Interviewer: The target is a Nudix hydrolase domain-containing protein, with this sequence: MATPDFVLALRAKIGTDPLWLPGAIAVVCKDDLVLMVRRSDTGAWTPVTGIIDPGEQPAAAAVRETLEETGVVADPIRLASVDVSGEVVYPNGDRTRFVDLTFRLAWVSGEPYPADGENTEARWFPRDALPEMTAEMRTRVDAGLSDEVSARFKTSPPD

The starting minibinder is: NEEVEAIHQLMKQYLTEEEVYEVFAEAVKRAKELGIHPKRKDREAYALILAEVAGEMFKEKLLQQ

Co-folded model of the target and the binder:
Amino acid sequence: MATPDFVLALRAKIGTDPLWLPGAIAVVCKDDLVLMVRRSDTGAWTPVTGIIDPGEQPAAAAVRETLEETGVVADPIRLASVDVSGEVVYPNGDRTRFVDLTFRLAWVSGEPYPADGENTEARWFPRDALPEMTAEMRTRVDAGLSDEVSARFKTSPPD
Amino acid sequence: NEEVEAIHQLMKQYLTEEEVYEVFAEAVKRAKELGIHPKRKDREAYALILAEVAGEMFKEKLLQQ
Repeated sequence: MATPDFVLALRAKIGTDPLWLPGAIAVVCKDDLVLMVRRSDTGAWTPVTGIIDPGEQPAAAAVRETLEETGVVADPIRLASVDVSGEVVYPNGDRTRFVDLTFRLAWVSGEPYPADGENTEARWFPRDALPEMTAEMRTRVDAGLSDEVSARFKTSPPD
Repeated sequence: NEEVEAIHQLMKQYLTEEEVYEVFAEAVKRAKELGIHPKRKDREAYALILAEVAGEMFKEKLLQQ
């Protein structure tokens, strides 16, 4: 996973201290299919995810990351959920939490493939036969697949 | 990346879906071994690695005929 320049600049000033970053998660649907990627670093299946750049609208980040990682063009439909991740402690000691904004996106064009090498696979899965993923990520995907109009949110600490 | 997309389309004309996945998996593996990151500064390097791996697969198939 490539670290954006603005994060590197912050780390140069704060070291490994806890950092909050905004993340976008894209639940891209084509009929009954959901776009999933297999991360090259962990081998895990997830929807497309990425860090929102400074000044970038969260929905625009979801669209941009989908295109960059998979070659798929998609339009944002709705905000599906907002939640905070557990703390991630990276091998170099960096401590990061994400404010994750999950969007439902609708496929417009393109066939998925590993467009930028961050993933080894980019594929459609039937929504009733999704690959294994963490319960936390499955909850976000479920929010994106729901017919609910209002975004889901939590009031309890993530811990 | 226009180059990676073009290579992908070419592979689809001659390779099975599984062979296409094999090419991408090998290209990603080689890129990681060379310290090439998928971010924007290394896009051209990734495209070149992909072209090499795809070419090796095409050559392998032709020699099997």

Designer: Every structure and every verdict on binding here is computed, not measured.

Interviewer: What does H37E/D42R do to the binder?

Designer: Predicted affinity increases greatly. Neither original residue holds a steady contact. Now E37, in a loop, hydrogen-bonds to target T3, including backbone to backbone, and rests against target L8, while R42 in helix 3 meets target A2. Binder K39 also gains a backbone bond to T3. The pair seems to secure the target's N-terminal segment, and this design becomes the parent.

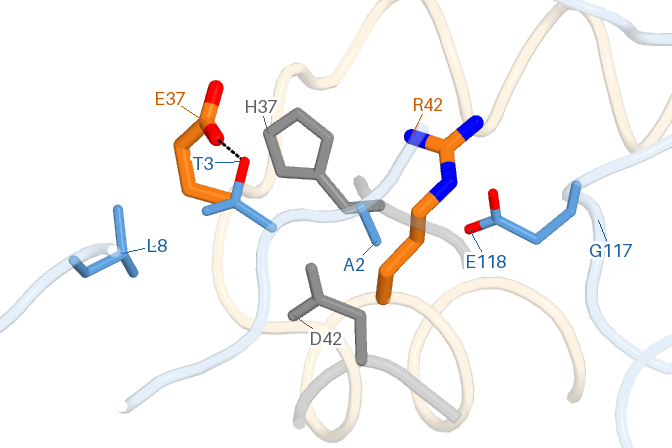
H37E/D42R near target A2, T3 and L8, with old side chains gray, new ones orange and target residues blue. Each close-up shows one of several predicted models, with close polar atoms joined by dashes; the description keeps to bonds found in a majority of the models.

Interviewer: What about V4F/K32H?

Designer: The modelled interface deteriorates badly. In helix 1, F4 only grazes target A115, where valine sat snugly. In helix 2, H32 still hydrogen-bonds to target S40, but the binder shifts and E37 loses its bonds to target T3. Either replacement could be responsible.

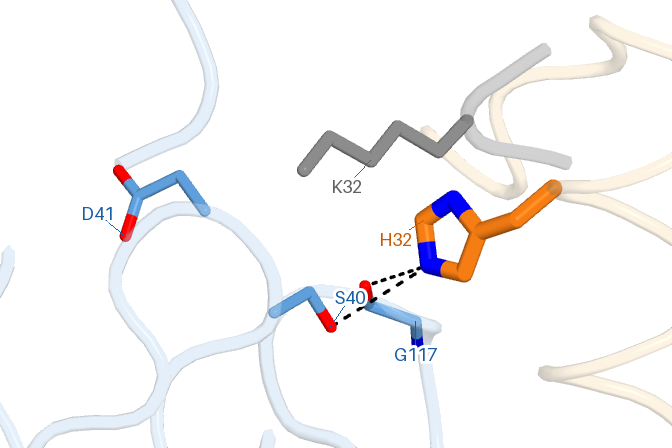
K32H beside target S40, D41 and G117.

Interviewer: And K39H/Y46V, in helix 3?

Designer: That is computed to be highly unfavorable, with no reliable docking arrangement. K39 forms salt bridges with target E65 and E68, while Y46 bonds to the target's P114 backbone and lies along A115 to G117. Mostly neutral histidine and short valine probably cannot fill those roles.

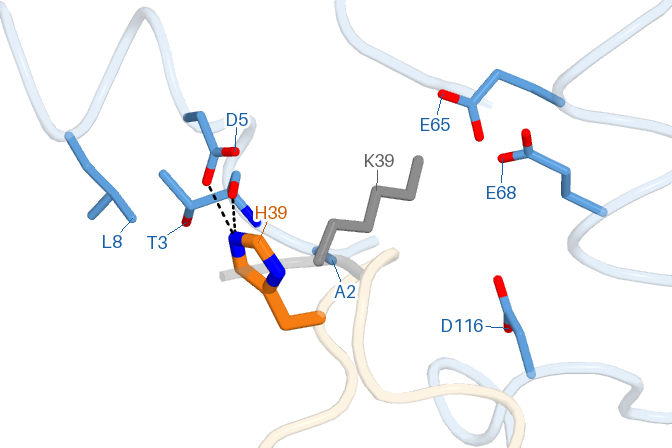
K39H with target T3, E65 and E68.

Interviewer: How does R42K fare?

Designer: Predicted affinity drops sharply, and the binder cannot be placed with confidence. Lysine keeps the charge, so arginine's reach or flat guanidinium group may matter. Its contact with target A2 hardly explains so large an effect.

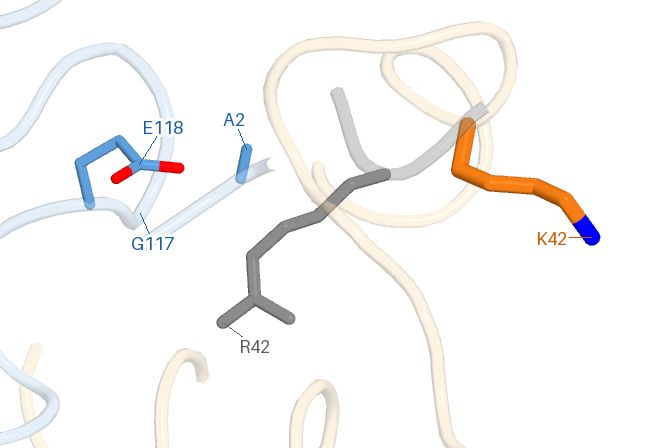
R42K near target A2, G117 and E118.

Interviewer: What happens with Y21W/Y46M?

Designer: It is predicted to impair binding severely. Binder position 21, in helix 2, moves from target E121 to P114. M46 still touches target D116 and G117 but, lacking a hydroxyl, loses the bond to the P114 backbone. That is a plausible cost, though the tryptophan may contribute.

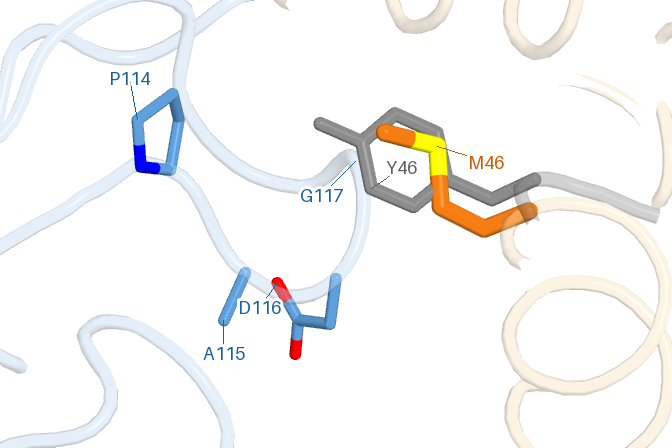
Y46M alongside target P114 to G117.

Interviewer: And E37D?

Designer: Predicted affinity is essentially unchanged. The shorter acid keeps the backbone pairing with target T3 and the contact with L8, so either length seems to serve. Binder R43 gains a salt bridge to target D116 as binder K12 loses one to target E111. The parent keeps E37.

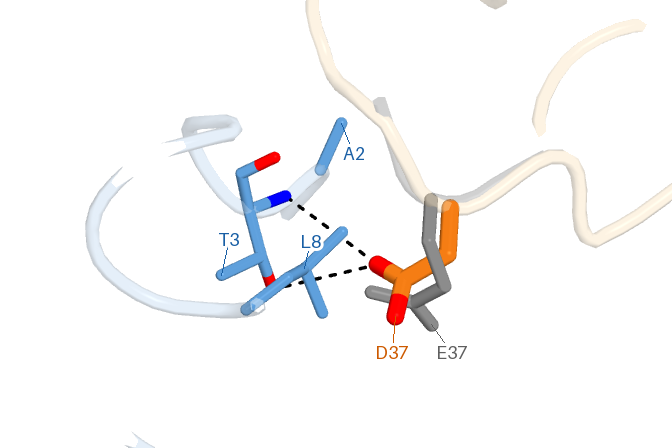
E37D beside target A2, T3 and L8.

Interviewer: What does L63A do?

Designer: The modelled interface improves. Neither residue at this helix 3 position steadily touches the target, so the cause is unclear. Elsewhere, binder R43 gains contact with target E68 and a salt bridge to D116, while E37 loses one bond to target T3 but keeps its backbone pairing. This is the new parent.

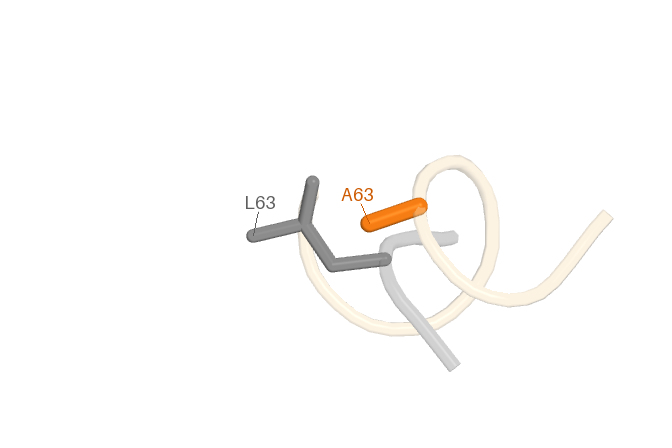
L63A, with no target residue close enough to show.

Interviewer: How about R42A/R43E?

Designer: Predicted affinity decreases steeply, leaving no dependable pose. Alanine removes the arginine that meets target A2, and glutamate puts a negative charge where R43 pairs with target E68 and D116. Repulsion is likely, but losing R42 could suffice, as R42K suggests.

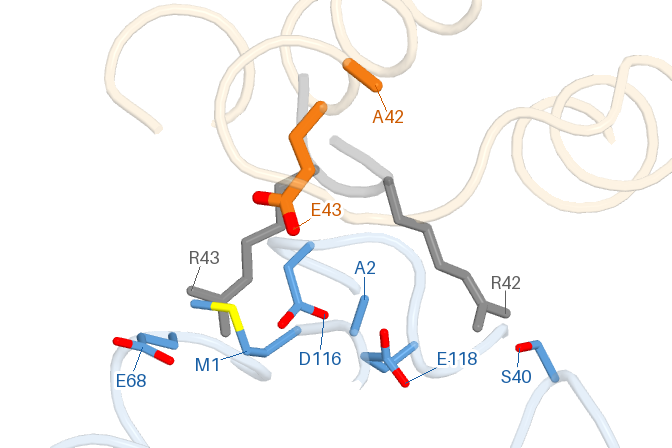
R42A/R43E near target A2, E68 and D116.

Interviewer: And V28I/R40F?

Designer: The pair is computed to be strongly unfavorable. In helix 2, I28 keeps valine's contacts with target G117 and T120 but loses N119. R40 only brushes target D5, and F40 finds no steady partner. Binder E37 also lets go of target T3 and L8, perhaps because added bulk disturbs the fit.

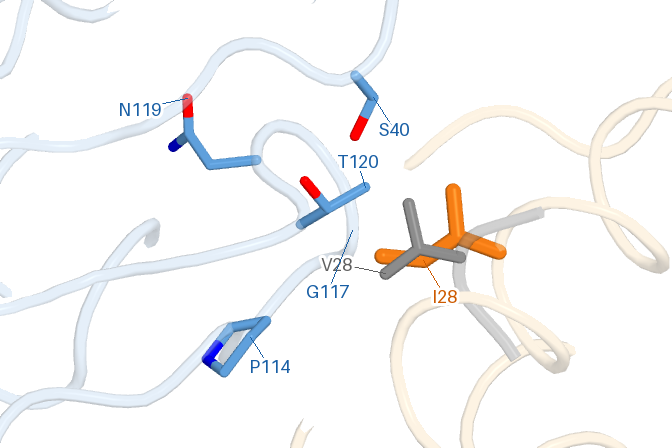
V28I with target G117, N119 and T120.

Interviewer: What comes of V28E/P38M?

Designer: The modelled interface deteriorates. E28 hydrogen-bonds to target S40 and keeps T120, but leaves G117 and N119. In the binder's loop, M38 retains proline's contact with target L8 and adds D5. The new contacts may not repay putting a charge in valine's place.

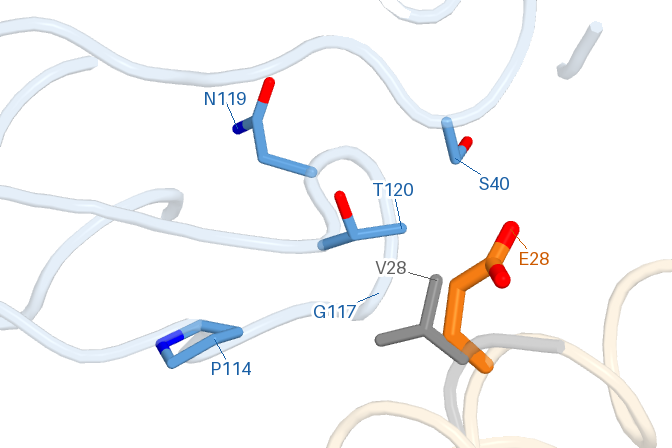
V28E among target S40, G117, N119 and T120.

Interviewer: What about E37H/R42D?

Designer: It is predicted to impair binding greatly, and no trustworthy pose emerges. Restoring the starting residues removes those that engage target A2, T3 and L8, which supports the importance of that segment without separating the two positions.

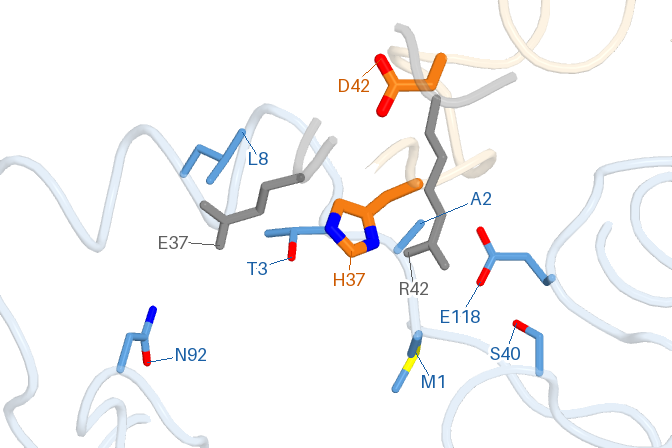
E37H/R42D overlaid on the parent's pose, near target A2, T3 and L8.

Interviewer: And V28A alone?

Designer: Predicted affinity falls a long way. Alanine still reaches target G117 and T120, but not N119. The binder shifts, and its E37 separates from target T3 and L8. Valine's branched shape apparently helps seat the whole binder.

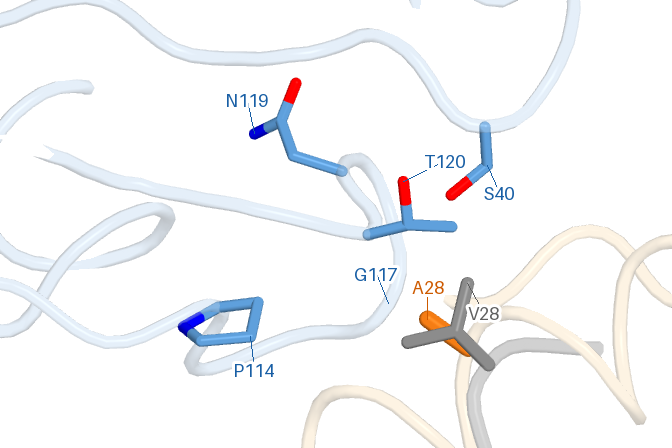
V28A facing target G117, N119 and T120.

Interviewer: How does F24H turn out?

Designer: The modelled interface deteriorates markedly. F24, in helix 2, lies against target Y113 and P114, whereas histidine keeps P114 and trades Y113 for T120. The pose moves, breaking E37's backbone bond to target T3. This patch seems to prefer the larger, nonpolar ring.

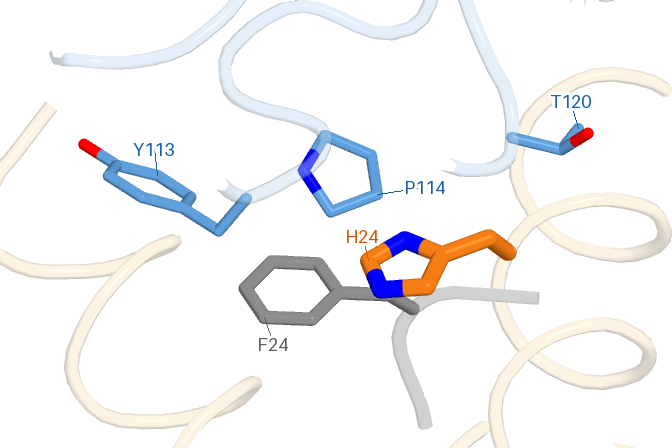
F24H with target Y113, P114 and T120.

Interviewer: What does H8F/P38S give?

Designer: It is computed to be favorable. In helix 1, F8 keeps histidine's contact with target Y113 and adds E111, and binder V4 also reaches Y113. S38 exchanges proline's contact with target L8 for a hydrogen bond to D5. Either replacement may supply the gain, and both pass into the parent.

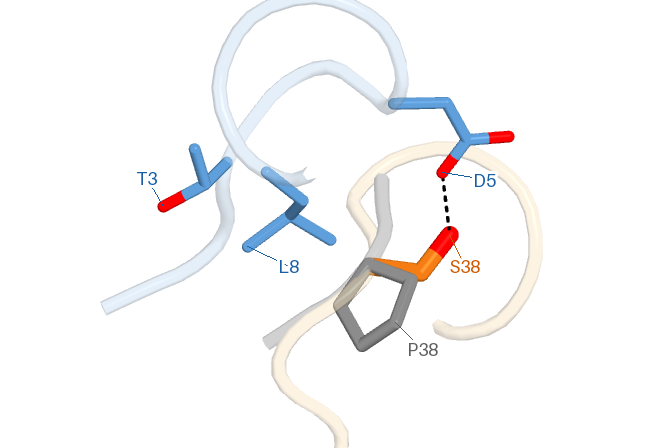
P38S near target T3, D5 and L8.

Interviewer: And F8L/R43L?

Designer: Predicted affinity decreases. Binder L8 touches target Y113 but not E111, and L43 stays against target D116 but cannot form the salt bridge to E68. Binder K12 loses its bridge to E111 too. Reduced packing and lost charge pairing could both count.

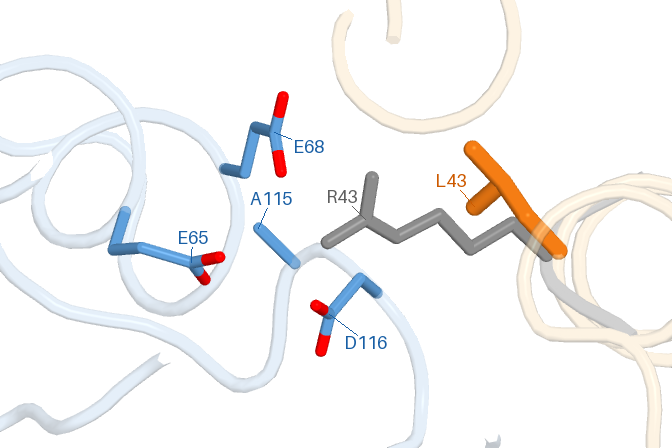
R43L beside target E68 and D116.

Interviewer: What about K29L?

Designer: Predicted binding stays about level, which fits a helix 2 position where neither residue has a steady target partner. The parent keeps lysine.

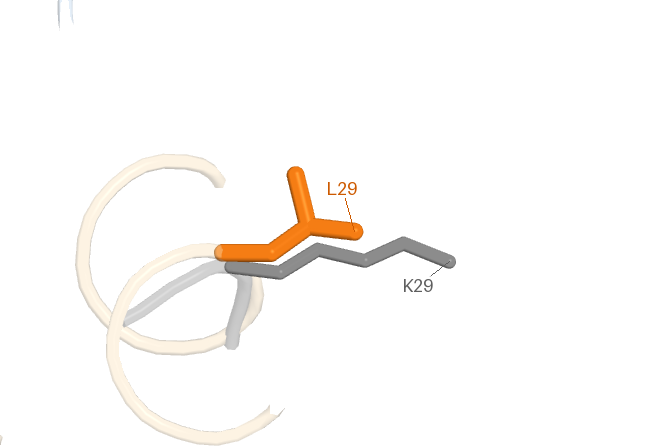
K29L, with no target residue within drawing range.

Interviewer: How does K32E fare?

Designer: It is computed to be roughly neutral. Lysine bonds to the backbone of target S40, and glutamate also hydrogen-bonds to that serine, so the sign of the charge seems unimportant here. The parent stays.

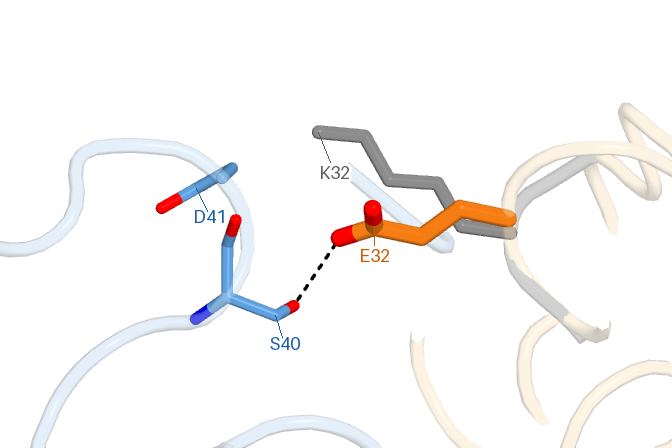
K32E next to target S40 and D41.

Interviewer: Which design is best overall?

Designer: The one carrying H8F/H37E/P38S/D42R/L63A, with a confidently modelled interface and predicted binding far better than at the start: NEEVEAIFQLMKQYLTEEEVYEVFAEAVKRAKELGIESKRKRREAYALILAEVAGEMFKEKLAQQ

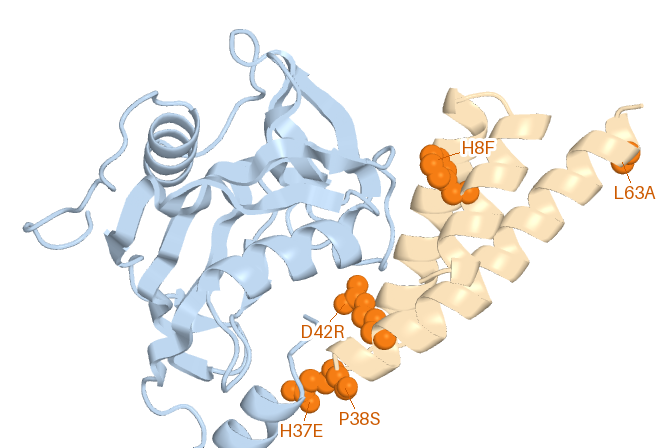
The final complex, with the target pale blue, the binder pale orange and side chains changed from the start as orange spheres.

Interviewer: What does this target want from a binder?

Designer: The predictions favor a hold on its N-terminal segment: backbone bonds from binder positions 37 and 39 to target T3, either acid at 37, and arginine rather than lysine at 42. In the best design, binder S38 and R40 also engage target D5.

Along target Y113 to T120, they favor phenylalanine at binder position 24 and valine at 28. On the weaker evidence of paired replacements, they also favor phenylalanine at 8, tyrosine at 46 for its bond to the target backbone, and positive K39 and R43 facing target E65 and E68.

Binder positions 29 and 32 tolerate some change. The predictions argue against replacing R42, shrinking V28 or making F24 polar, and probably against removing the positive charges opposite the target's acids.